Interviewer: The target is a MarR family winged helix-turn-helix transcriptional regulator from Clostridium.

Target sequence: MKSGLDKNKLPGYLIHQIAHKFRVKYDKKLDNYNITCSQIKAMRCLWDKDGIIQNEILNQVDIKPSSLTKLIGILSEKGLVEKRTDEKDARNNLIFLTSKGREIEKETWGIVLGMEQELTEGFSEDEKNTLISFLIRMLNNLEK

Starting minibinder: MSFVIVFLILFLSFFPEFKSRSGKKKREAAAKEFKELLEKYQSGSGDADEIDRKFFRFFLRFF

Here is the predicted structure of the unmutated complex.
């Protein structure tokens, strides 16, 4: 069974392999900025809305509360976020982005853009449009 | 704009795990948001950079 399959003819396998290779390269490029995928996931919430409580971040990420607390501490130590006591409820801390934290979004965006361009290097516009239509059709088939 | 291919590939690769690990409410909300982004992308309406940024931020939920 394992050795009898031609994996190069399995679109689902190829899609998975491309996604895996993208993830590995993405993680490696983030390492160059001393930031992890988990740190970016937490910061994502703040790029949309600054000055929110930790519970609002927790509702948007799928990790344990204790893990998020440690992660926020790491981001604060790196100067990417800062905590401020909520004036209306001293039991809560509001989480804000620093200027350095805002620059990370721009850098992360640049990483993804560059990898997309590398992935499709040499494709014509027609080839890209056809590929997009096929990928959307696969997605729609999964929702039946 | 040209970001959508990577995001489609990643979403298709993650879809089975997404279905099995997320609750029905989270799955339905994510699928609706993704479809709305795809419709805006396919129609060519709106700011292309804003659409790409929304795909990027959608990507960050899962990766």
């Amino acid at each position: 069974m394992k050795s009898g399959l031609d994996k190069n003819k399995l679109p689902g396998y190829l899609i998975h392999q491309i996604a895996h290779k993208f993830r590995v390269k993405y993680d490696k490029k983030l390492d160059n900025y001393n930031i992890t995928c988990s740190q970016i996931k937490a910061m994502r919430c703040l790029w949309d809305k600054d000055g929110i409580i930790q519970n609002e971040i927790l509702n948007q990420v799928d990790i344990k509360p204790s893990s998020l607390t440690k992660l926020i501490g790491i981001l604060s130590e790196k100067g990417l976020v800062e905590k401020r006591t909520d004036e209306k409820d001293a039991r809560n801390n509001l989480i804000f982005l620093t200027s350095k934290g805002r620059e990370i979004e721009k850098e992360t965006w640049g990483i993804v853009l560059g990898m997309e361009q590398e992935l499709t290097e040499g494709f014509s516009e027609d080839e890209k449009n056809t590929l997009i239509s096929f990928l959307i059709r696969m997605l729609n088939n999964l929702e039946k | 704009m040209s970001f959508v291919i990577v995001f489609l590939i990643l979403f298709l690769s993650f879809f089975p795990e997404f279905k099995s690990r997320s609750g029905k409410k989270k799955r339905e909300a994510a699928a609706k948001e993704f479809k709305e982004l795809l419709e805006k992308y396919q129609s060519g309406s709106g700011d292309a950079d804003e659409i790409d940024r929304k795909f990027f931020r959608f990507f960050l939920r899962f990766f």

Designer: Every structure and outcome here is a model's prediction, not an experimental measurement.

Interviewer: The first design makes K35R and F56Y. Binder Lys35 rests against target Glu143, and Phe56 against target Trp47, Thr108, Trp109 and Val112. Which is predicted to bind more tightly, the variant or its parent?

Designer: The variant, which becomes the parent. Arg35 forms a salt bridge with target Glu143 and a hydrogen bond to Asn140. Tyr56 keeps the ring's packing and adds hydrogen bonds to target Tyr26 and Thr108. Either set of polar contacts could explain the gain.

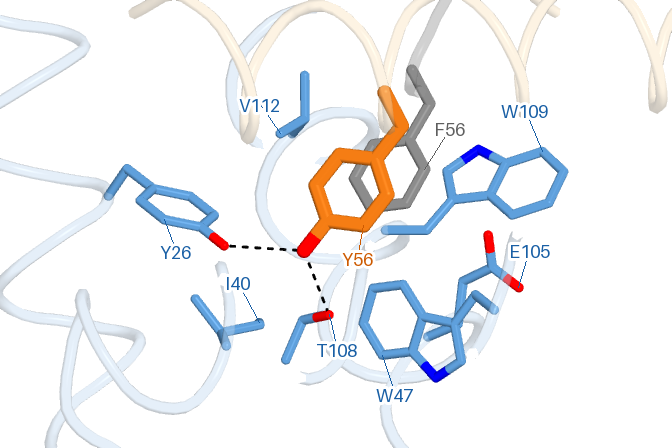
F56Y is shown with the old side chain gray, the new one orange and target residues blue, including Tyr26, Trp47, Thr108 and Trp109. Dashes in these pictures mark polar contacts in a single prediction; the text counts only contacts that most of the models share.

Interviewer: In the binder's first helix, Ile5 touches target Leu131 and Ile132, and its backbone hydrogen-bonds to Glu116. Binder Phe59 meets target Tyr26. Would I5P with F59W make predicted binding worse or better?

Designer: Far worse. Trp59 still meets Tyr26, but Pro5 has no lasting contact. Proline lacks a backbone amide hydrogen to donate, which may unseat this end of the helix.

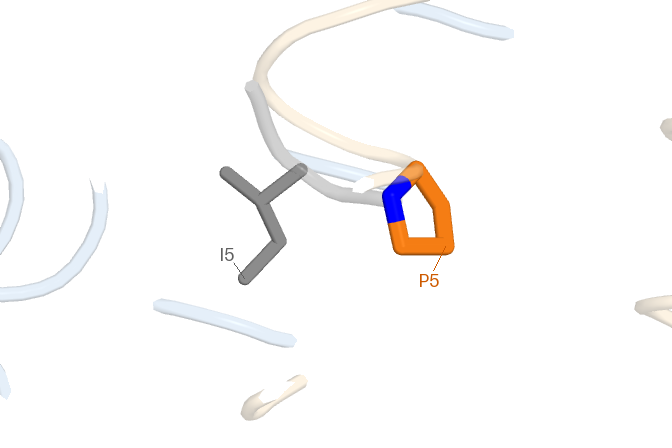
I5P is shown with the old binder laid onto the new pose.

Interviewer: Suppose I5P comes with F63Q, where the binder's terminal Phe63 only grazes target Arg23. Is modelled binding preserved, improved or reduced?

Designer: Reduced. Gln63 hydrogen-bonds to target Asp27 and the Arg23 backbone, and Pro5 touches target Glu116 and Ile132. The backbone bond to Glu116 is missing again, and the new bonds apparently cannot compensate.

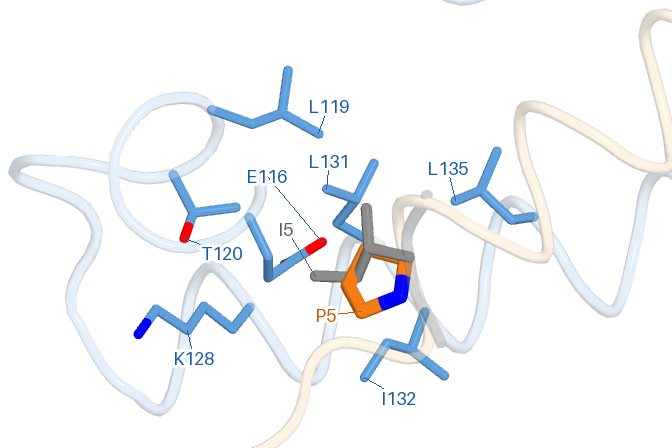
I5P is shown near target Glu116, Leu131 and Ile132.

Interviewer: Next come F14Y, Q42L and D52G. Binder Phe14 has no steady partner, Gln42 lies against target Ile136, and Asp52 against target Trp109. Does the prediction favor variant or parent?

Designer: The variant, so these mutations carry forward. Tyr14 reaches target Arg23, and Leu42 offers Ile136 a hydrophobic partner, plausibly a better match than glutamine. Gly52 hardly meets Trp109, which now contacts binder Phe7 and hydrogen-bonds to binder Asp49. No single mutation can take the credit.

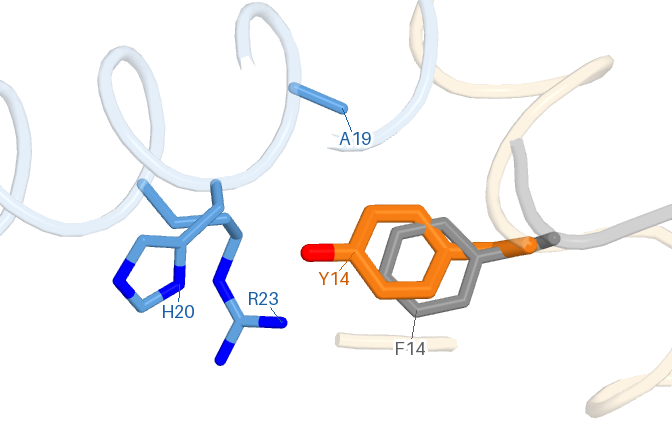
F14Y is shown beside target Ala19, His20 and Arg23.

Interviewer: Binder Phe11 touches target Leu139. In the third helix, Leu60 sits against target Ile40, Arg44 and Trp47, and Arg61 lies close to the like-charged Arg44. Would F11H, L60A and R61E be expected to weaken or strengthen binding?

Designer: Weaken it. His11 still touches Leu139, but Ala60 keeps only Arg44, and Glu61 forms no salt bridge with it. The lost leucine packing probably outweighs any relief from charge repulsion.

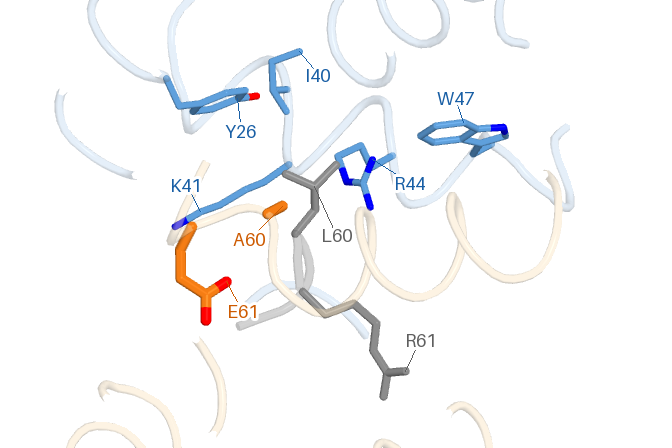
L60A and R61E are shown with target Ile40, Lys41, Arg44 and Trp47.

Interviewer: What happens to predicted binding after F11V and R53M, which replace the binder's ring on target Leu139 and its arginine on target Trp109?

Designer: It is preserved, and the parent stays. Val11 scarcely reaches Leu139, while Met53 lies along target Glu105, Lys106 and Trp109. A loss and a gain may cancel, or neither may matter much.

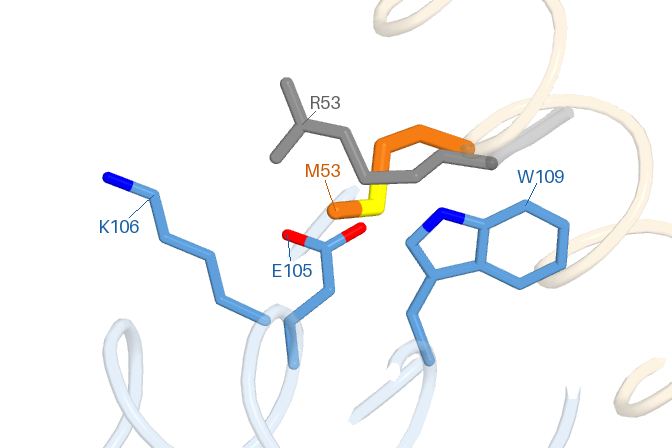
R53M is shown with target Glu105, Lys106 and Trp109.

Interviewer: Now take L8K, R35L and Y56F. Binder Leu8 nestles against target Ile132, Leu135 and Ile136. Arg35 bonds to target Asn140 and Glu143, and Tyr56 to target Tyr26 and Thr108. Which is the tighter binder in the model?

Designer: The parent, by a wide margin. The variant cannot be placed reliably on the target, so it has no contacts to interpret. Putting a charge into a hydrophobic patch while removing polar anchors is a plausible cause.

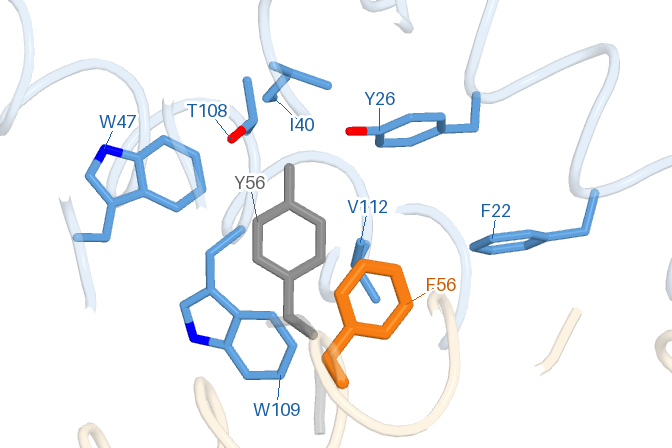
Y56F is shown near target Tyr26, Trp47 and Thr108, with the variant laid onto the parent's pose.

Interviewer: Binder Ile5 holds its backbone bond and touches target Lys128, Leu131 and Ile132, while Arg35 pairs with target Glu143. Would I5R and R35D help or hurt computed binding?

Designer: Hurt it greatly. Arg5 touches Ile132 and hydrogen-bonds to target Asn129, but loses the bond to Glu116. Asp35 puts a negative charge beside Glu143, presumably turning attraction into repulsion.

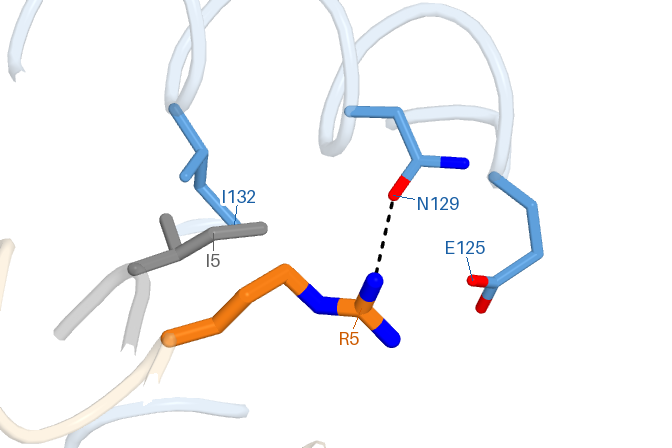
I5R is shown with target Glu125, Asn129 and Ile132, with the old binder laid onto the new pose.

Interviewer: L60W and R61Y replace the binder's leucine on target Ile40, Arg44 and Trp47, and its arginine beside Arg44. Is predicted binding preserved, improved or reduced?

Designer: Reduced. Trp60 spreads over target Tyr26, Cys37, Ile40, Lys41 and Arg44 but leaves Trp47, and Tyr61 only brushes Arg44. Leucine may simply fit better, though the contacts don't settle it.

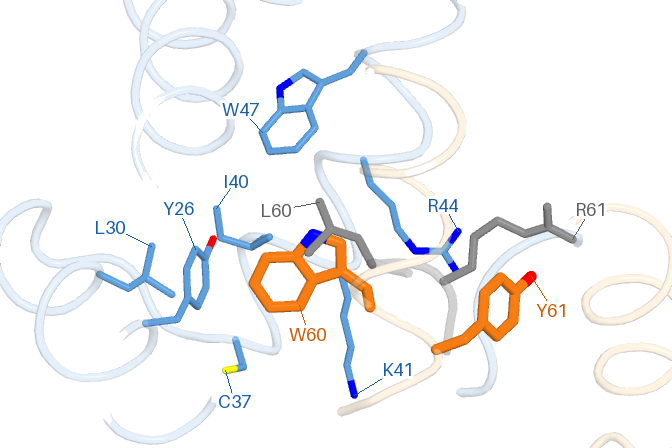
L60W and R61Y are shown with target Tyr26, Cys37, Ile40, Arg44 and Trp47.

Interviewer: Consider I5V, S13A and Y14F. Binder Ile5 bonds to target Glu116, Ser13 hydrogen-bonds to target His16, and Tyr14 leans on target Arg23. Which should bind more tightly by prediction, variant or parent?

Designer: Neither; they look equivalent, and the parent stays. Val5 retains the backbone bond and hydrophobic packing. Ala13 settles against target Ile15 and His16, and Phe14 against target Ala19 and Arg23. The lost hydroxyls seem dispensable in this combination.

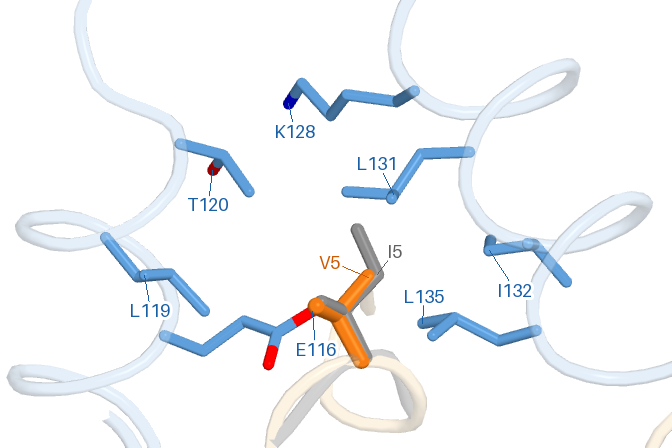
I5V is shown with target Glu116, Leu119, Leu131 and Ile132.

Interviewer: What about S13A with F59W? Binder Ser13 bonds to target His16, and Phe59 has no persistent contact in this parent. Is modelled binding worse or better?

Designer: Better, and this becomes the parent. Ala13 again meets target Ile15 and His16, while Trp59 spans target Phe22, Arg23 and Tyr26. The larger ring may cover surface that phenylalanine misses, though neither mutation appears alone. F59W's earlier poor showing may reflect the accompanying proline.

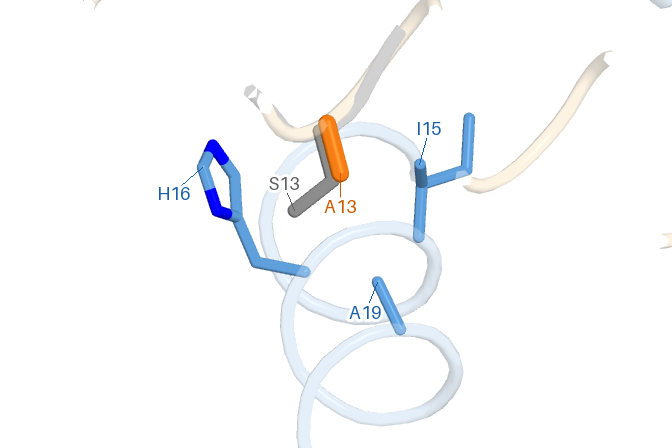
S13A is shown with target Ile15, His16 and Ala19.

Interviewer: I5P and F63Q return on this parent, where binder Ile5 bonds to target Glu116 and Phe63 makes backbone hydrogen bonds to target Arg23 and Lys41. How does predicted binding respond?

Designer: It is reduced. Gln63 still bonds to both partners, and Pro5 touches target Glu116, Leu131 and Ile132. However, binder positions 2 and 5 both lose their hydrogen bonds to Glu116, which again points toward the proline.

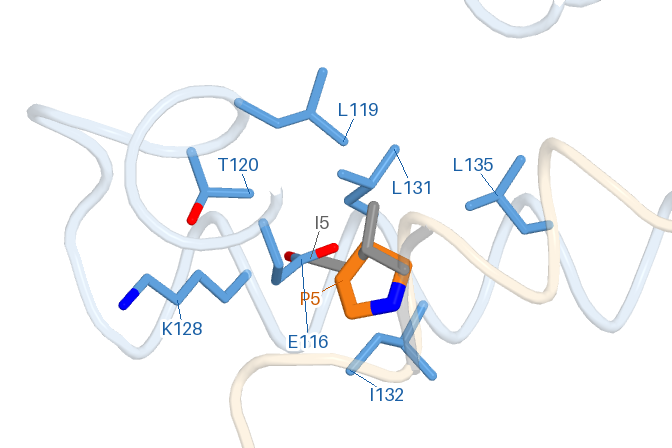
I5P is shown among target Glu116, Lys128, Leu131 and Ile132.

Interviewer: Then pair that same terminal mutation, F63Q, with V4I, where binder Val4 touches target Ile132. Which has the stronger computed binding, variant or parent?

Designer: They look alike, so the parent is kept. Ile4 stays on Ile132, and Gln63 keeps the backbone bond to target Lys41. Glutamine seems tolerable, strengthening the case against Pro5.

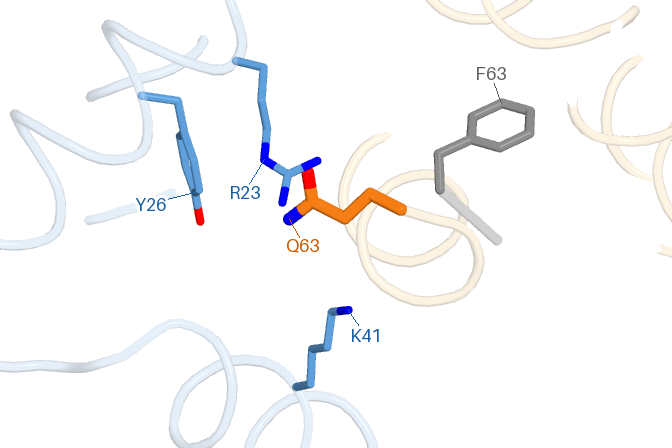
F63Q is shown with target Arg23, Tyr26 and Lys41.

Interviewer: Would V4I, at that Ile132 contact, make predicted binding worse or better alongside A31R? Binder Ala31, in the second helix, has no regular target partner.

Designer: Neither better nor worse, and the parent stands. Ile4 keeps valine's contact, and Arg31 only skims target Glu143, probably too peripherally to matter.

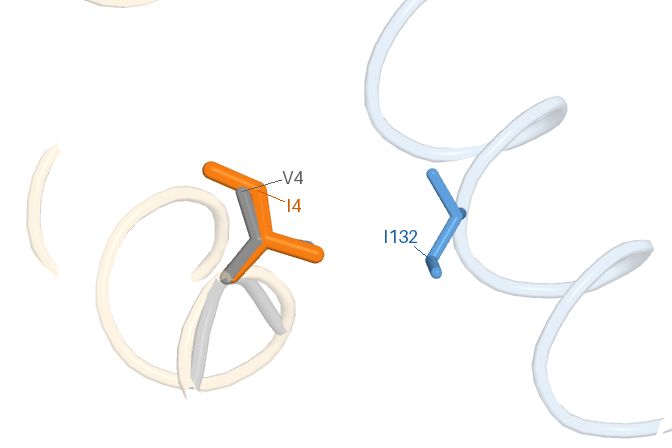
V4I is shown beside target Ile132.

Interviewer: Binder Leu12 sits among target Ile15, Leu135, Met138 and Leu139. Arg35 pairs with target Glu143, and Arg61 neighbors target Arg44. Is expected binding preserved, improved or reduced after L12D, R35N and R61D?

Designer: Sharply reduced, and the binder shifts position. Asp61 does gain a salt bridge to Arg44, but Asp12 leaves the hydrophobic cluster and Asn35 hardly reaches Glu143. The cost of burying a carboxylate may drive the shift.

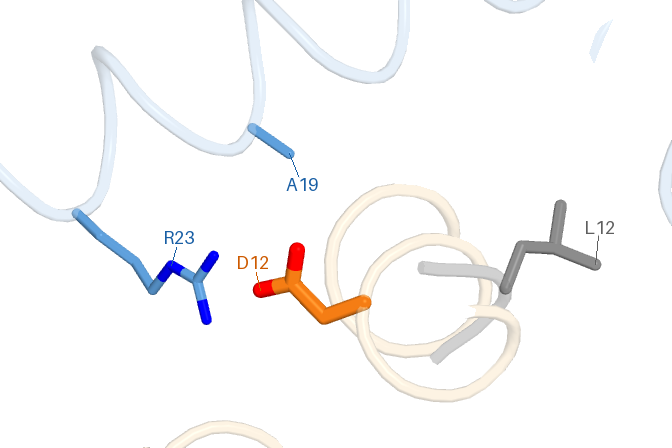
L12D is shown with target Ala19 and Arg23, with the old binder laid onto the new pose.

Interviewer: V4N and I5E change binder residues that both touch target Ile132, with Ile5 also holding target Glu116. Which does the model expect to bind more tightly?

Designer: The parent. Asn4 leaves Ile132, and Glu5 touches target Leu131 and Ile132 without the backbone bond. Polar side chains probably suit this greasy patch poorly, especially an acid near Glu116.

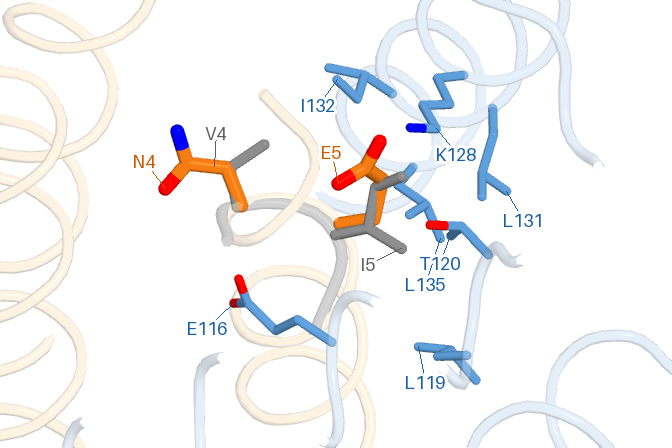
V4N and I5E are shown with target Glu116, Lys128, Leu131 and Ile132.

Interviewer: Binder Phe11 rests on target Leu139, and Asp49 hydrogen-bonds to target Trp109. Would F11L and D49E raise or lower predicted affinity?

Designer: Lower it. Leu11 still meets Leu139, while Glu49 loses the hydrogen bond. That bond also disappears without evident cost in the design with F11V and R53M, so the contacts don't fully explain this result.

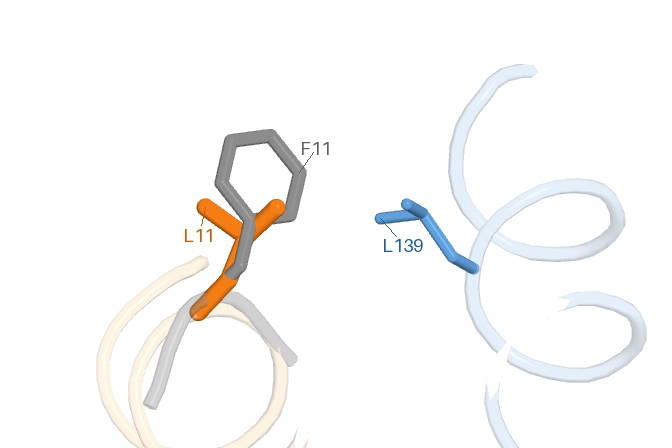
F11L is shown beside target Leu139.

Interviewer: Take I5V with A13L. Binder Ile5 sits by target Glu116, Leu131 and Ile132, and Ala13 against target Ile15 and His16. Is computed binding preserved, improved or reduced?

Designer: Reduced. Val5 keeps the backbone bond, while Leu13 touches target His16 and Ala19 but loses Ile15. Since I5V is tolerated in an earlier combination, excess bulk at position 13 is the likelier cause.

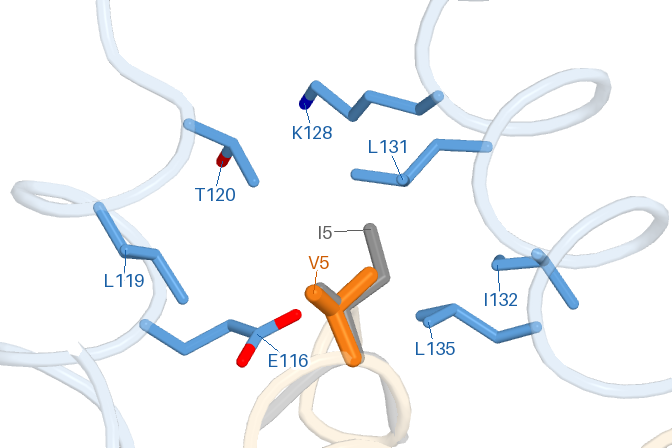
I5V is shown among target Glu116, Leu131 and Ile132.

Interviewer: Which design comes out best overall?

Designer: The one carrying S13A, F14Y, K35R, Q42L, D52G, F56Y and F59W, which is predicted to bind far better than the start.

Its sequence: MSFVIVFLILFLAYFPEFKSRSGKKKREAAAKEFRELLEKYLSGSGDADEIGRKFYRFWLRFF

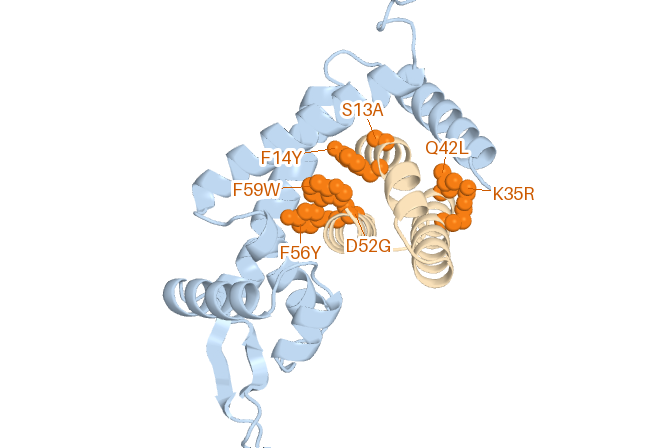
The whole final complex is shown with the target pale blue, the binder pale orange and side chains that differ from the start as orange spheres.

Interviewer: What does this target want from a binder?

Designer: The predictions favor a hydrophobic first helix, with binder Ile5, Leu8, Ile9 and Leu12 covering the target surface around Ile15, Ile132, Leu135 and Leu139. Position 5 suits isoleucine or valine, with its backbone bonded to target Glu116, and position 13 seems best kept small.

In the second helix, they favor Arg35 bonding to target Asn140 and Glu143, with Leu42 on target Ile136. In the third, they favor Tyr56 bonding to target Tyr26 and Thr108, Trp59 across target Phe22, Arg23 and Tyr26, and Leu60 against target Ile40 and Trp47.

Designs fare worse in prediction with proline or a charge at binder position 5, charges at 8 or 12, an acid at 35, or a much smaller or larger residue at 60. Because the mutations come in groups, each of these preferences remains an inference.